Side-chain substitutions in a minibinder against an LprI-like protein

The target is the lysozyme inhibitor LprI-like N-terminal domain-containing protein from Pseudanabaena.

Target sequence: MNFINNNKVLPTSLGFMLTCFLGAVLPLSAQERTNCARANSGVEQQRCARLAYEKADRELNSVWKDVISQLSGNEKERLIDRQLAWINERDATCDRETQDNRRGSGYRIFLNSCLRRVTIERTEFLREYLR

Starting minibinder: QFEFDFNDSLWNAFRRLFRRFRRNNDDDDDDFFDDDDDDGGGISRRMLQILRMLLRYFLRNFA

In silico complex, binder last:
Amino acid sequence: MNFINNNKVLPTSLGFMLTCFLGAVLPLSAQERTNCARANSGVEQQRCARLAYEKADRELNSVWKDVISQLSGNEKERLIDRQLAWINERDATCDRETQDNRRGSGYRIFLNSCLRRVTIERTEFLREYLR
Amino acid sequence: QFEFDFNDSLWNAFRRLFRRFRRNNDDDDDDFFDDDDDDGGGISRRMLQILRMLLRYFLRNFA
Repeated sequence: MNFINNNKVLPTSLGFMLTCFLGAVLPLSAQERTNCARANSGVEQQRCARLAYEKADRELNSVWKDVISQLSGNEKERLIDRQLAWINERDATCDRETQDNRRGSGYRIFLNSCLRRVTIERTEFLREYLR
Repeated sequence: QFEFDFNDSLWNAFRRLFRRFRRNNDDDDDDFFDDDDDDGGGISRRMLQILRMLLRYFLRNFA
């Protein structure tokens, strides 16, 4: 039922490449991936770290919508409370990880990298929540 | 529908306010409850409660 069944359509590996290519080309042509592969200045690197976090955040919100729409009653409300707690924990964790660099030129890069990492981890947790 | 399209900006604004507001209340680690809420602490606590309610509303109604 999960994504494994879709992976078993190996004769459509051309479809996988075409889907990945179309998805990658369309977002990349409208997005910053090419620029971030060549980001050399501190300003460009800060922007790329922010964009990577924002992308992870959009994926989290998408997964959140899918998960919460399948829940009801007390379980739904408990997961909403846990998500509020997670938002607080994310901020506390990333503030703590970056506190020694708060005055440094790389601070925003480190902060957005932490936010991205924690957000991806939460997204993975939520994807497996319904299993 | 258009609220969902504004969600990135609004959601990010609420989260940034919540994070900054929480940090300002805990700037010195041990005195986030040291004030009697008369020097703006009461307003800050009410703002945090409002932001928390907005975040909860957003999480519940994001679909």

Every structure and outcome here is a computed prediction, and none comes from a binding measurement.

The first variant is S9E/I50E, with a substitution in each of the binder's two helices. Neither S9 nor I50 has a steady contact with the target. The pair is predicted to impair binding, so the starting design remains the incumbent, the best design so far. The glutamates find no partners either. Elsewhere, binder R15 gains a hydrogen bond to target N61, but binder F18 loses its contact with target N88 and binder R22 its salt bridge to target D95. The added negative charge may unsettle the interface indirectly.

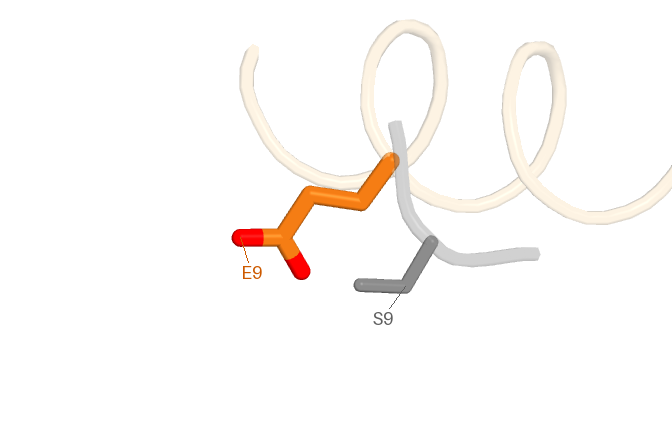
The S9E substitution, with the old side chain gray and the new one orange; target residues, blue in the close-ups, are too distant to appear here. These views use one predicted model apiece and draw its polar contacts as dashes; a bond that most other predictions lack is treated as absent in the text.

A13Q lengthens a first-helix alanine that makes no lasting contact with the target. The modelled interaction gets weaker, and the binder no longer has a reliable placement. The contacts do not explain why.

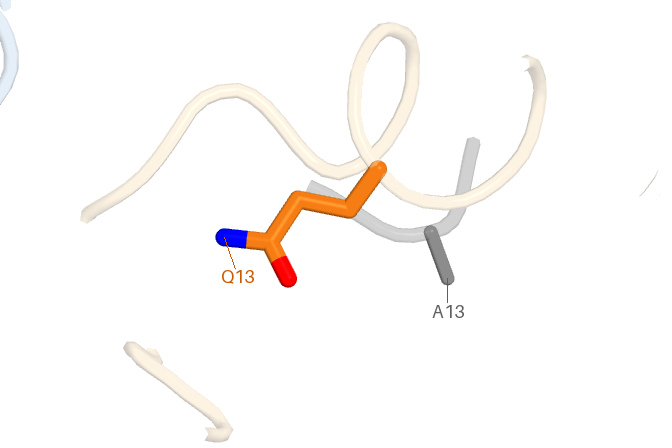
The A13Q substitution, with no target residue near enough to draw.

R56W/L59W puts two tryptophans in the second helix. R56 forms salt bridges with target E77 and D81 and lies against I80 and L84. Binder L59 nestles among target W64, I80, Q83 and L84, with a backbone hydrogen bond to W64. Predicted binding is badly impaired, and the position of the binder becomes uncertain. Lost charge pairing and crowding by the large rings are both plausible causes, though the two substitutions cannot be judged separately.

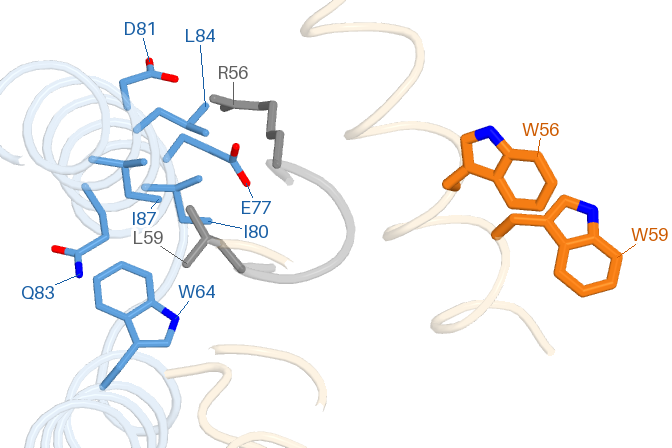
R56W/L59W laid onto the incumbent's pose, beside target W64, E77, I80, D81 and L84.

R15Q/R16D replaces neighboring arginines in the first helix. R15 hydrogen-bonds to target Y53 and forms a salt bridge with D57, while sitting near the target's positively charged R90. Binder R16 has no steady partner. The modelled interaction gets much stronger, and this variant becomes the incumbent. Q15 hydrogen-bonds to both D57 and R90 of the target, and D16 forms a salt bridge with target R50. Binder W11 also gains a hydrogen bond to target D57, and binder R19 reaches target L115. An amide can both donate and accept hydrogen bonds, which probably suits a site holding opposite charges better than arginine does. How much of the gain belongs to each substitution is unknown.

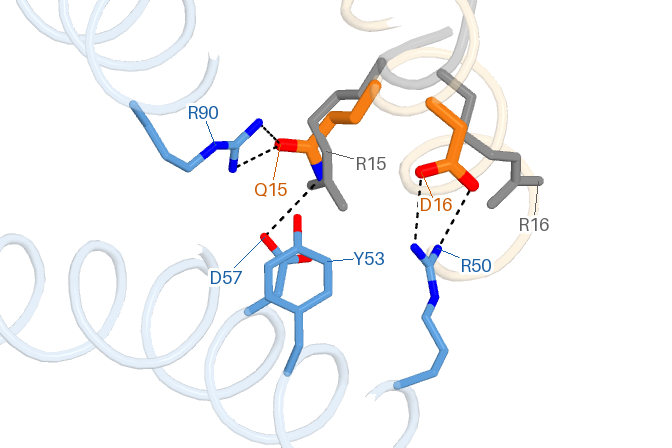
R15Q/R16D with target R50, Y53, D57 and R90.

Q15F exchanges that glutamine, the link between target D57 and R90, for an aromatic ring. This is predicted to impair binding severely, leaving no dependable pose. Phenylalanine cannot make either hydrogen bond, and it would probably shield the charged groups from water without offering them a partner.

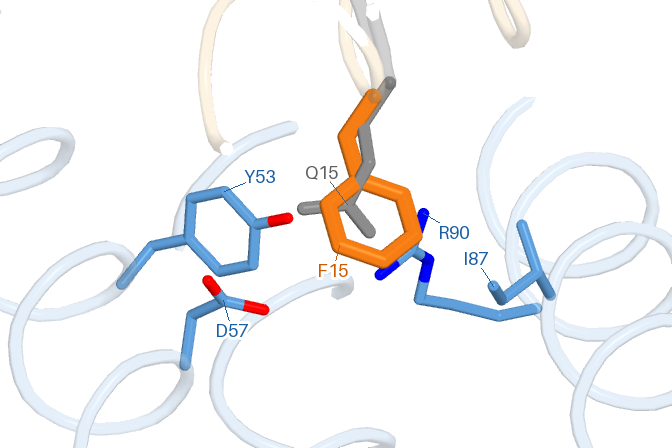
Q15F laid onto the incumbent's pose, with target Y53, D57, I87 and R90.

At the end of the second helix, F62S replaces a ring that only grazes target K65. Predicted binding is essentially unchanged, and the incumbent stays. The serine hydrogen-bonds to target W64 and rests against K65, so a large hydrophobic side chain seems unnecessary here.

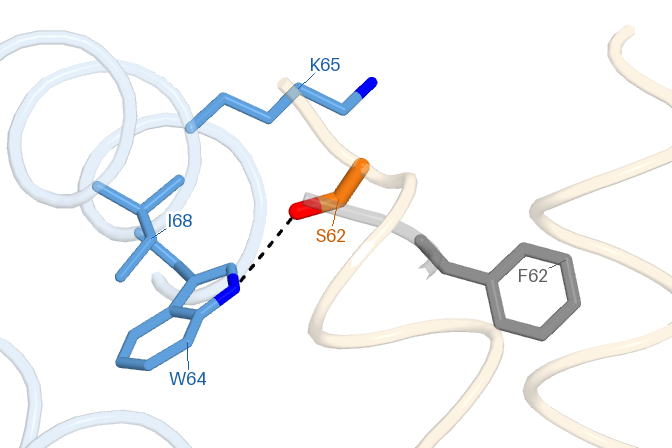
F62S with target W64, K65 and I68.

N12F/R22N changes two first-helix positions. N12 brushes target R50, E54 and D57, while R22 lies along target D91 and A92 and forms a salt bridge with D95. Together the substitutions weaken the modelled interaction. F12 settles against target R50, Y53, E54 and D57, but N22 makes only a glancing contact with target N88. Binder W11 also moves its hydrogen bond from target D57 to N61. Losing the arginine may outweigh the new packing, or the ring may itself be unwelcome on such a charged surface.

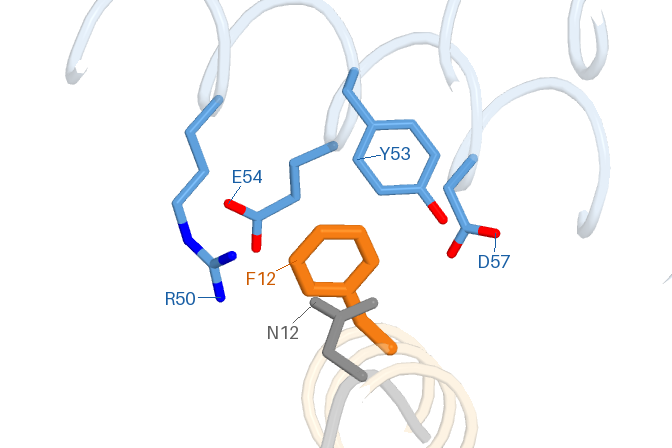
The N12F substitution with target R50, Y53, E54 and D57.

R22F alters position 22 alone, removing the arginine that touches target D91, A92 and D95. The modelled interaction becomes far weaker. The ring leans on target N88 and keeps none of the old contacts, which suggests that this acidic stretch favors a positive charge.

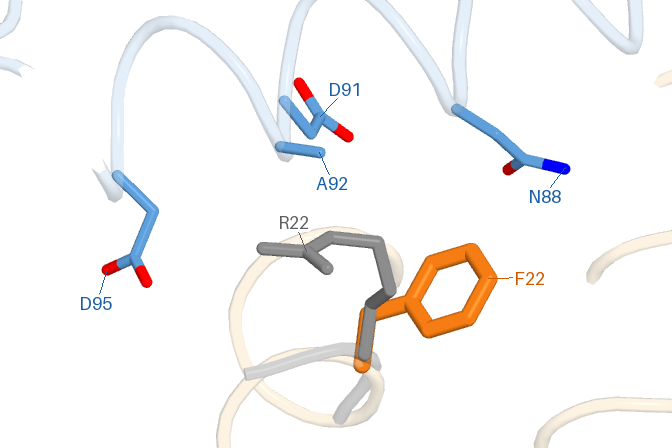
R22F with target N88, D91, A92 and D95.

R22M replaces the same arginine, the partner of target D95, with a long, flexible, neutral side chain. It too is predicted to impair binding, though less than phenylalanine. Methionine scarcely reaches target N88. All three replacements at position 22 give up the salt bridge, so length and flexibility are apparently insufficient without the charged tip.

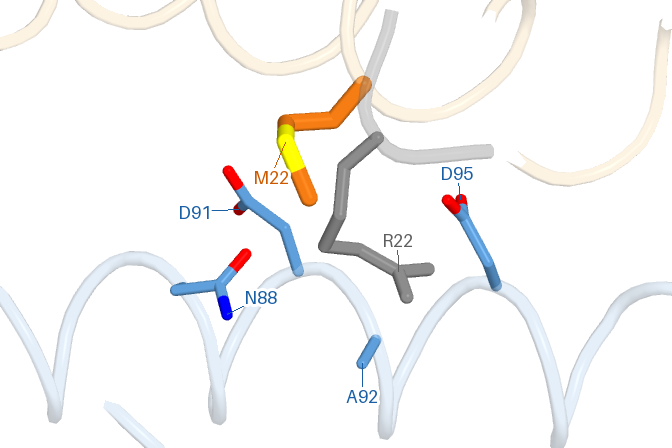
R22M with target N88, D91, A92 and D95.

Next comes R23E/F62K. In the first helix, R23 forms a salt bridge with target D95, hydrogen-bonds to Y107 and lies against R102 despite their shared charge. Binder F62 lightly touches target K65. The result is a weaker modelled interaction. E23 now sits against the like-charged target D95, without the salt bridge or hydrogen bond, and K62 rests on target K65. Since position 62 tolerates serine, the charge reversal is the likelier cause, although lysine beside lysine could contribute.

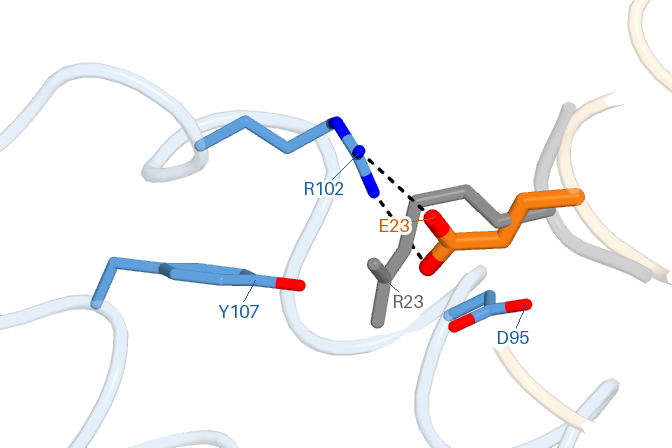
R23E, with the incumbent laid onto the variant's pose, beside target D95, R102 and Y107.

R19K keeps a positive charge in the first helix but changes its shape. R19 touches target D91 and L115 and forms a salt bridge with D91, with the target's R50 and R90 nearby. The substitution is predicted to impair binding greatly. Lysine still touches target D91 but pairs with D95 instead, and the L115 contact disappears. Binder Q15 also loses its hydrogen bond to target D57, and binder D16 its salt bridge to target R50. Arginine's broad, flat end may hold the helix where its neighbors can reach their partners.

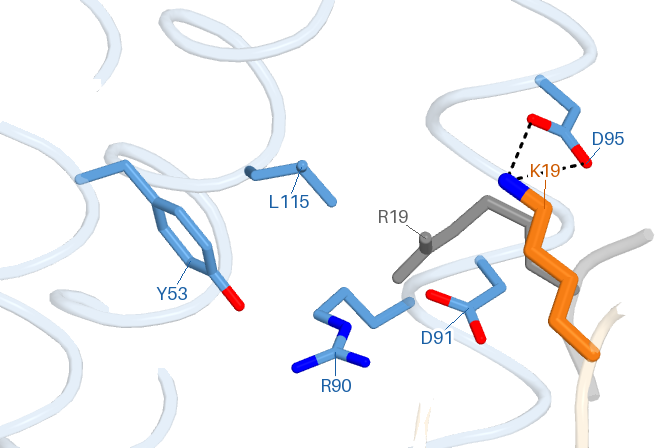
R19K with target Y53, R90, D91, D95 and L115.

R23F puts a ring in place of the arginine that meets target D95, R102 and Y107. The modelled interaction weakens. Phenylalanine lies against D95 and R102 but makes neither the salt bridge nor the hydrogen bond to Y107. As with glutamate, removing the repulsion from target R102 seems not to repay the loss of those bonds.

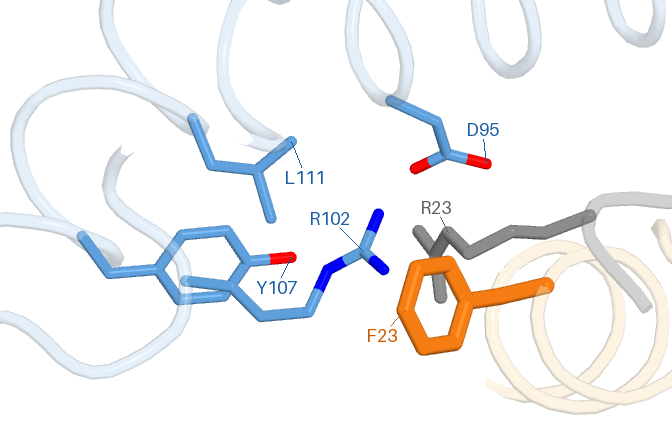
R23F with target D95, R102, Y107 and L111.

R60A trims a second-helix arginine that pairs with target E77 and rests on I80. Predicted binding stays about level, and the substitution is not kept. Alanine only skims target K76 and I80. The lost salt bridge appears to be worth little, perhaps because water competes well for both charges.

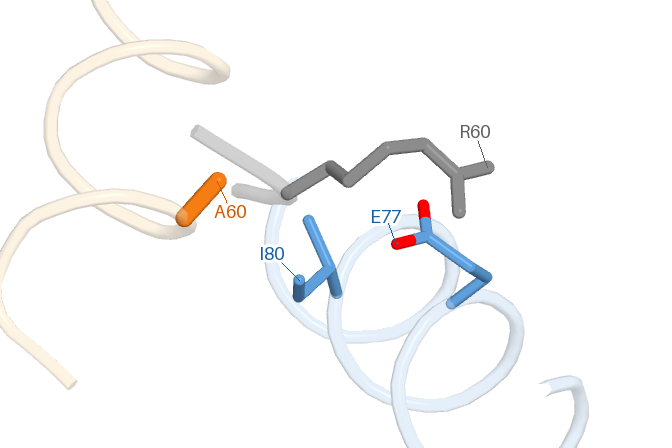
R60A with target E77 and I80.

In the first helix, F18N swaps a ring lying against target I87 and N88 for a small amide. This is predicted to improve binding, and the variant becomes the incumbent, adding F18N to R15Q/R16D. N18 gives up the I87 contact and hydrogen-bonds to target N88. That polar residue is probably better served by another amide than by a hydrophobic cover.

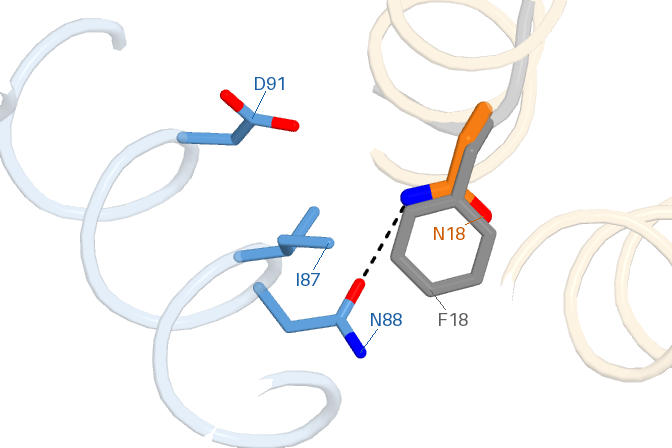
F18N, with the earlier binder laid onto the variant's pose, beside target I87, N88 and D91.

F58W enlarges a second-helix ring that has no regular contact with the target. The modelled interaction is about as strong as before, so the incumbent stands. Tryptophan finds no partner either, which may explain the indifference. Elsewhere, binder L55 gains a contact with target L84, while binder A63 loses one with target I68.

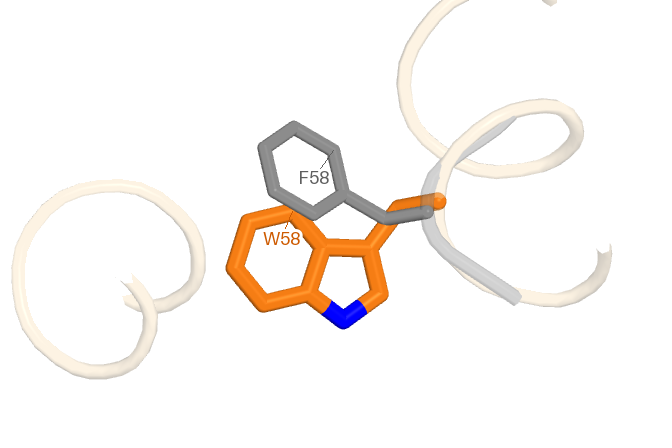
F58W, with no target residue close enough to show.

E3Q/F4Y alters the binder's opening loop, where E3 has no steady partner and F4 rests against target R58. It makes no appreciable difference to predicted binding and is not carried forward. Neither new residue holds a contact, suggesting that the one with R58 matters little.

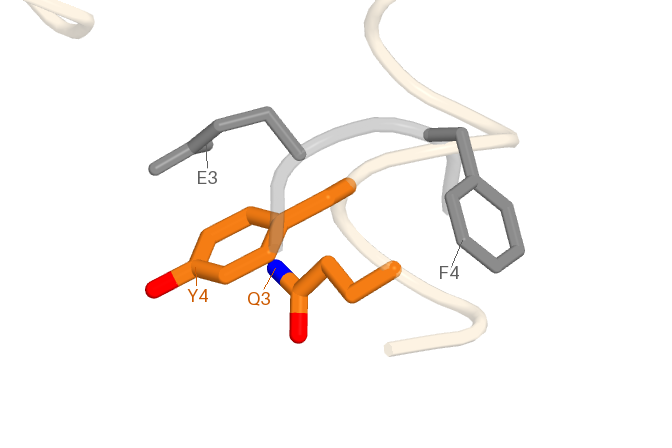
E3Q/F4Y, with the incumbent laid onto the variant's pose and no target residue in drawing range.

L59I moves a side-chain branch closer to the backbone. In the incumbent, L59 fits against target W64, Q83 and L84 and has a backbone hydrogen bond to W64. The modelled interaction gets much weaker, and the binder cannot be placed with confidence. Isoleucine matches leucine in size and is also hydrophobic, so shape is the likely issue, perhaps along with its lower preference for helices. A snug site would also fit the outcome of R56W/L59W.

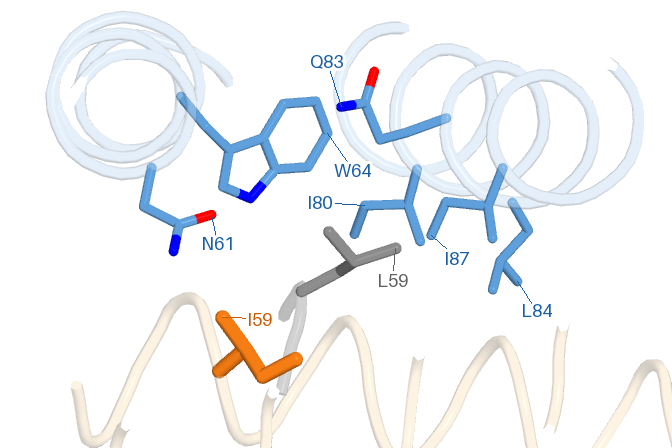
L59I laid onto the incumbent's pose, with target N61, W64, I80, Q83, L84 and I87.

The best design overall carries R15Q/R16D/F18N. It is predicted to bind much more strongly than the starting design, and its interface is modelled with confidence.

Final sequence: QFEFDFNDSLWNAFQDLNRRFRRNNDDDDDDFFDDDDDDGGGISRRMLQILRMLLRYFLRNFA

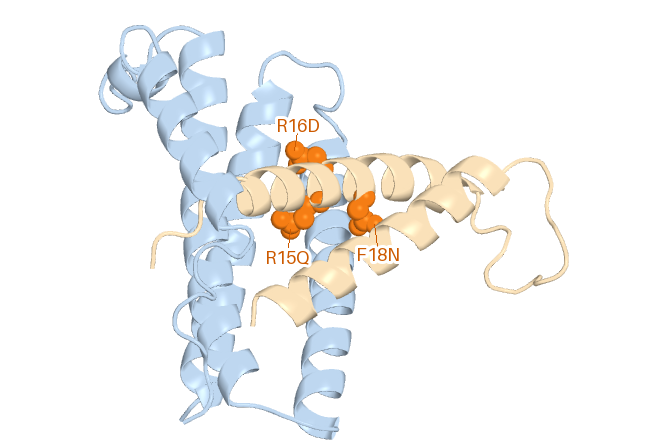
The whole final complex, with the target pale blue, the binder pale orange and the side chains that differ from the start as orange spheres.

For this target, the predictions favor a largely polar face on the binder's first helix. Arginines at 19, 22 and 23 engage the acidic patch at target D91 and D95. Glutamine at 15 bridges target D57 and R90, and aspartate at 16, introduced with it, pairs with target R50. Asparagine at 18 suits target N88. Binder W11, never varied, adds contacts with target D57 and I87.

On the second helix, the predictions favor leucine at 59 against target W64, Q83 and L84. Binder R56 pairs with target D81, though its contribution is never isolated. Positions 3, 4, 58, 60 and 62 each tolerate at least one change. The predictions argue against removing or reversing the charge at 22 or 23, putting phenylalanine at 15, and placing tryptophans at both 56 and 59. They also disfavor lysine at 19 and isoleucine at 59, where matching the charge or the size does not appear to be enough.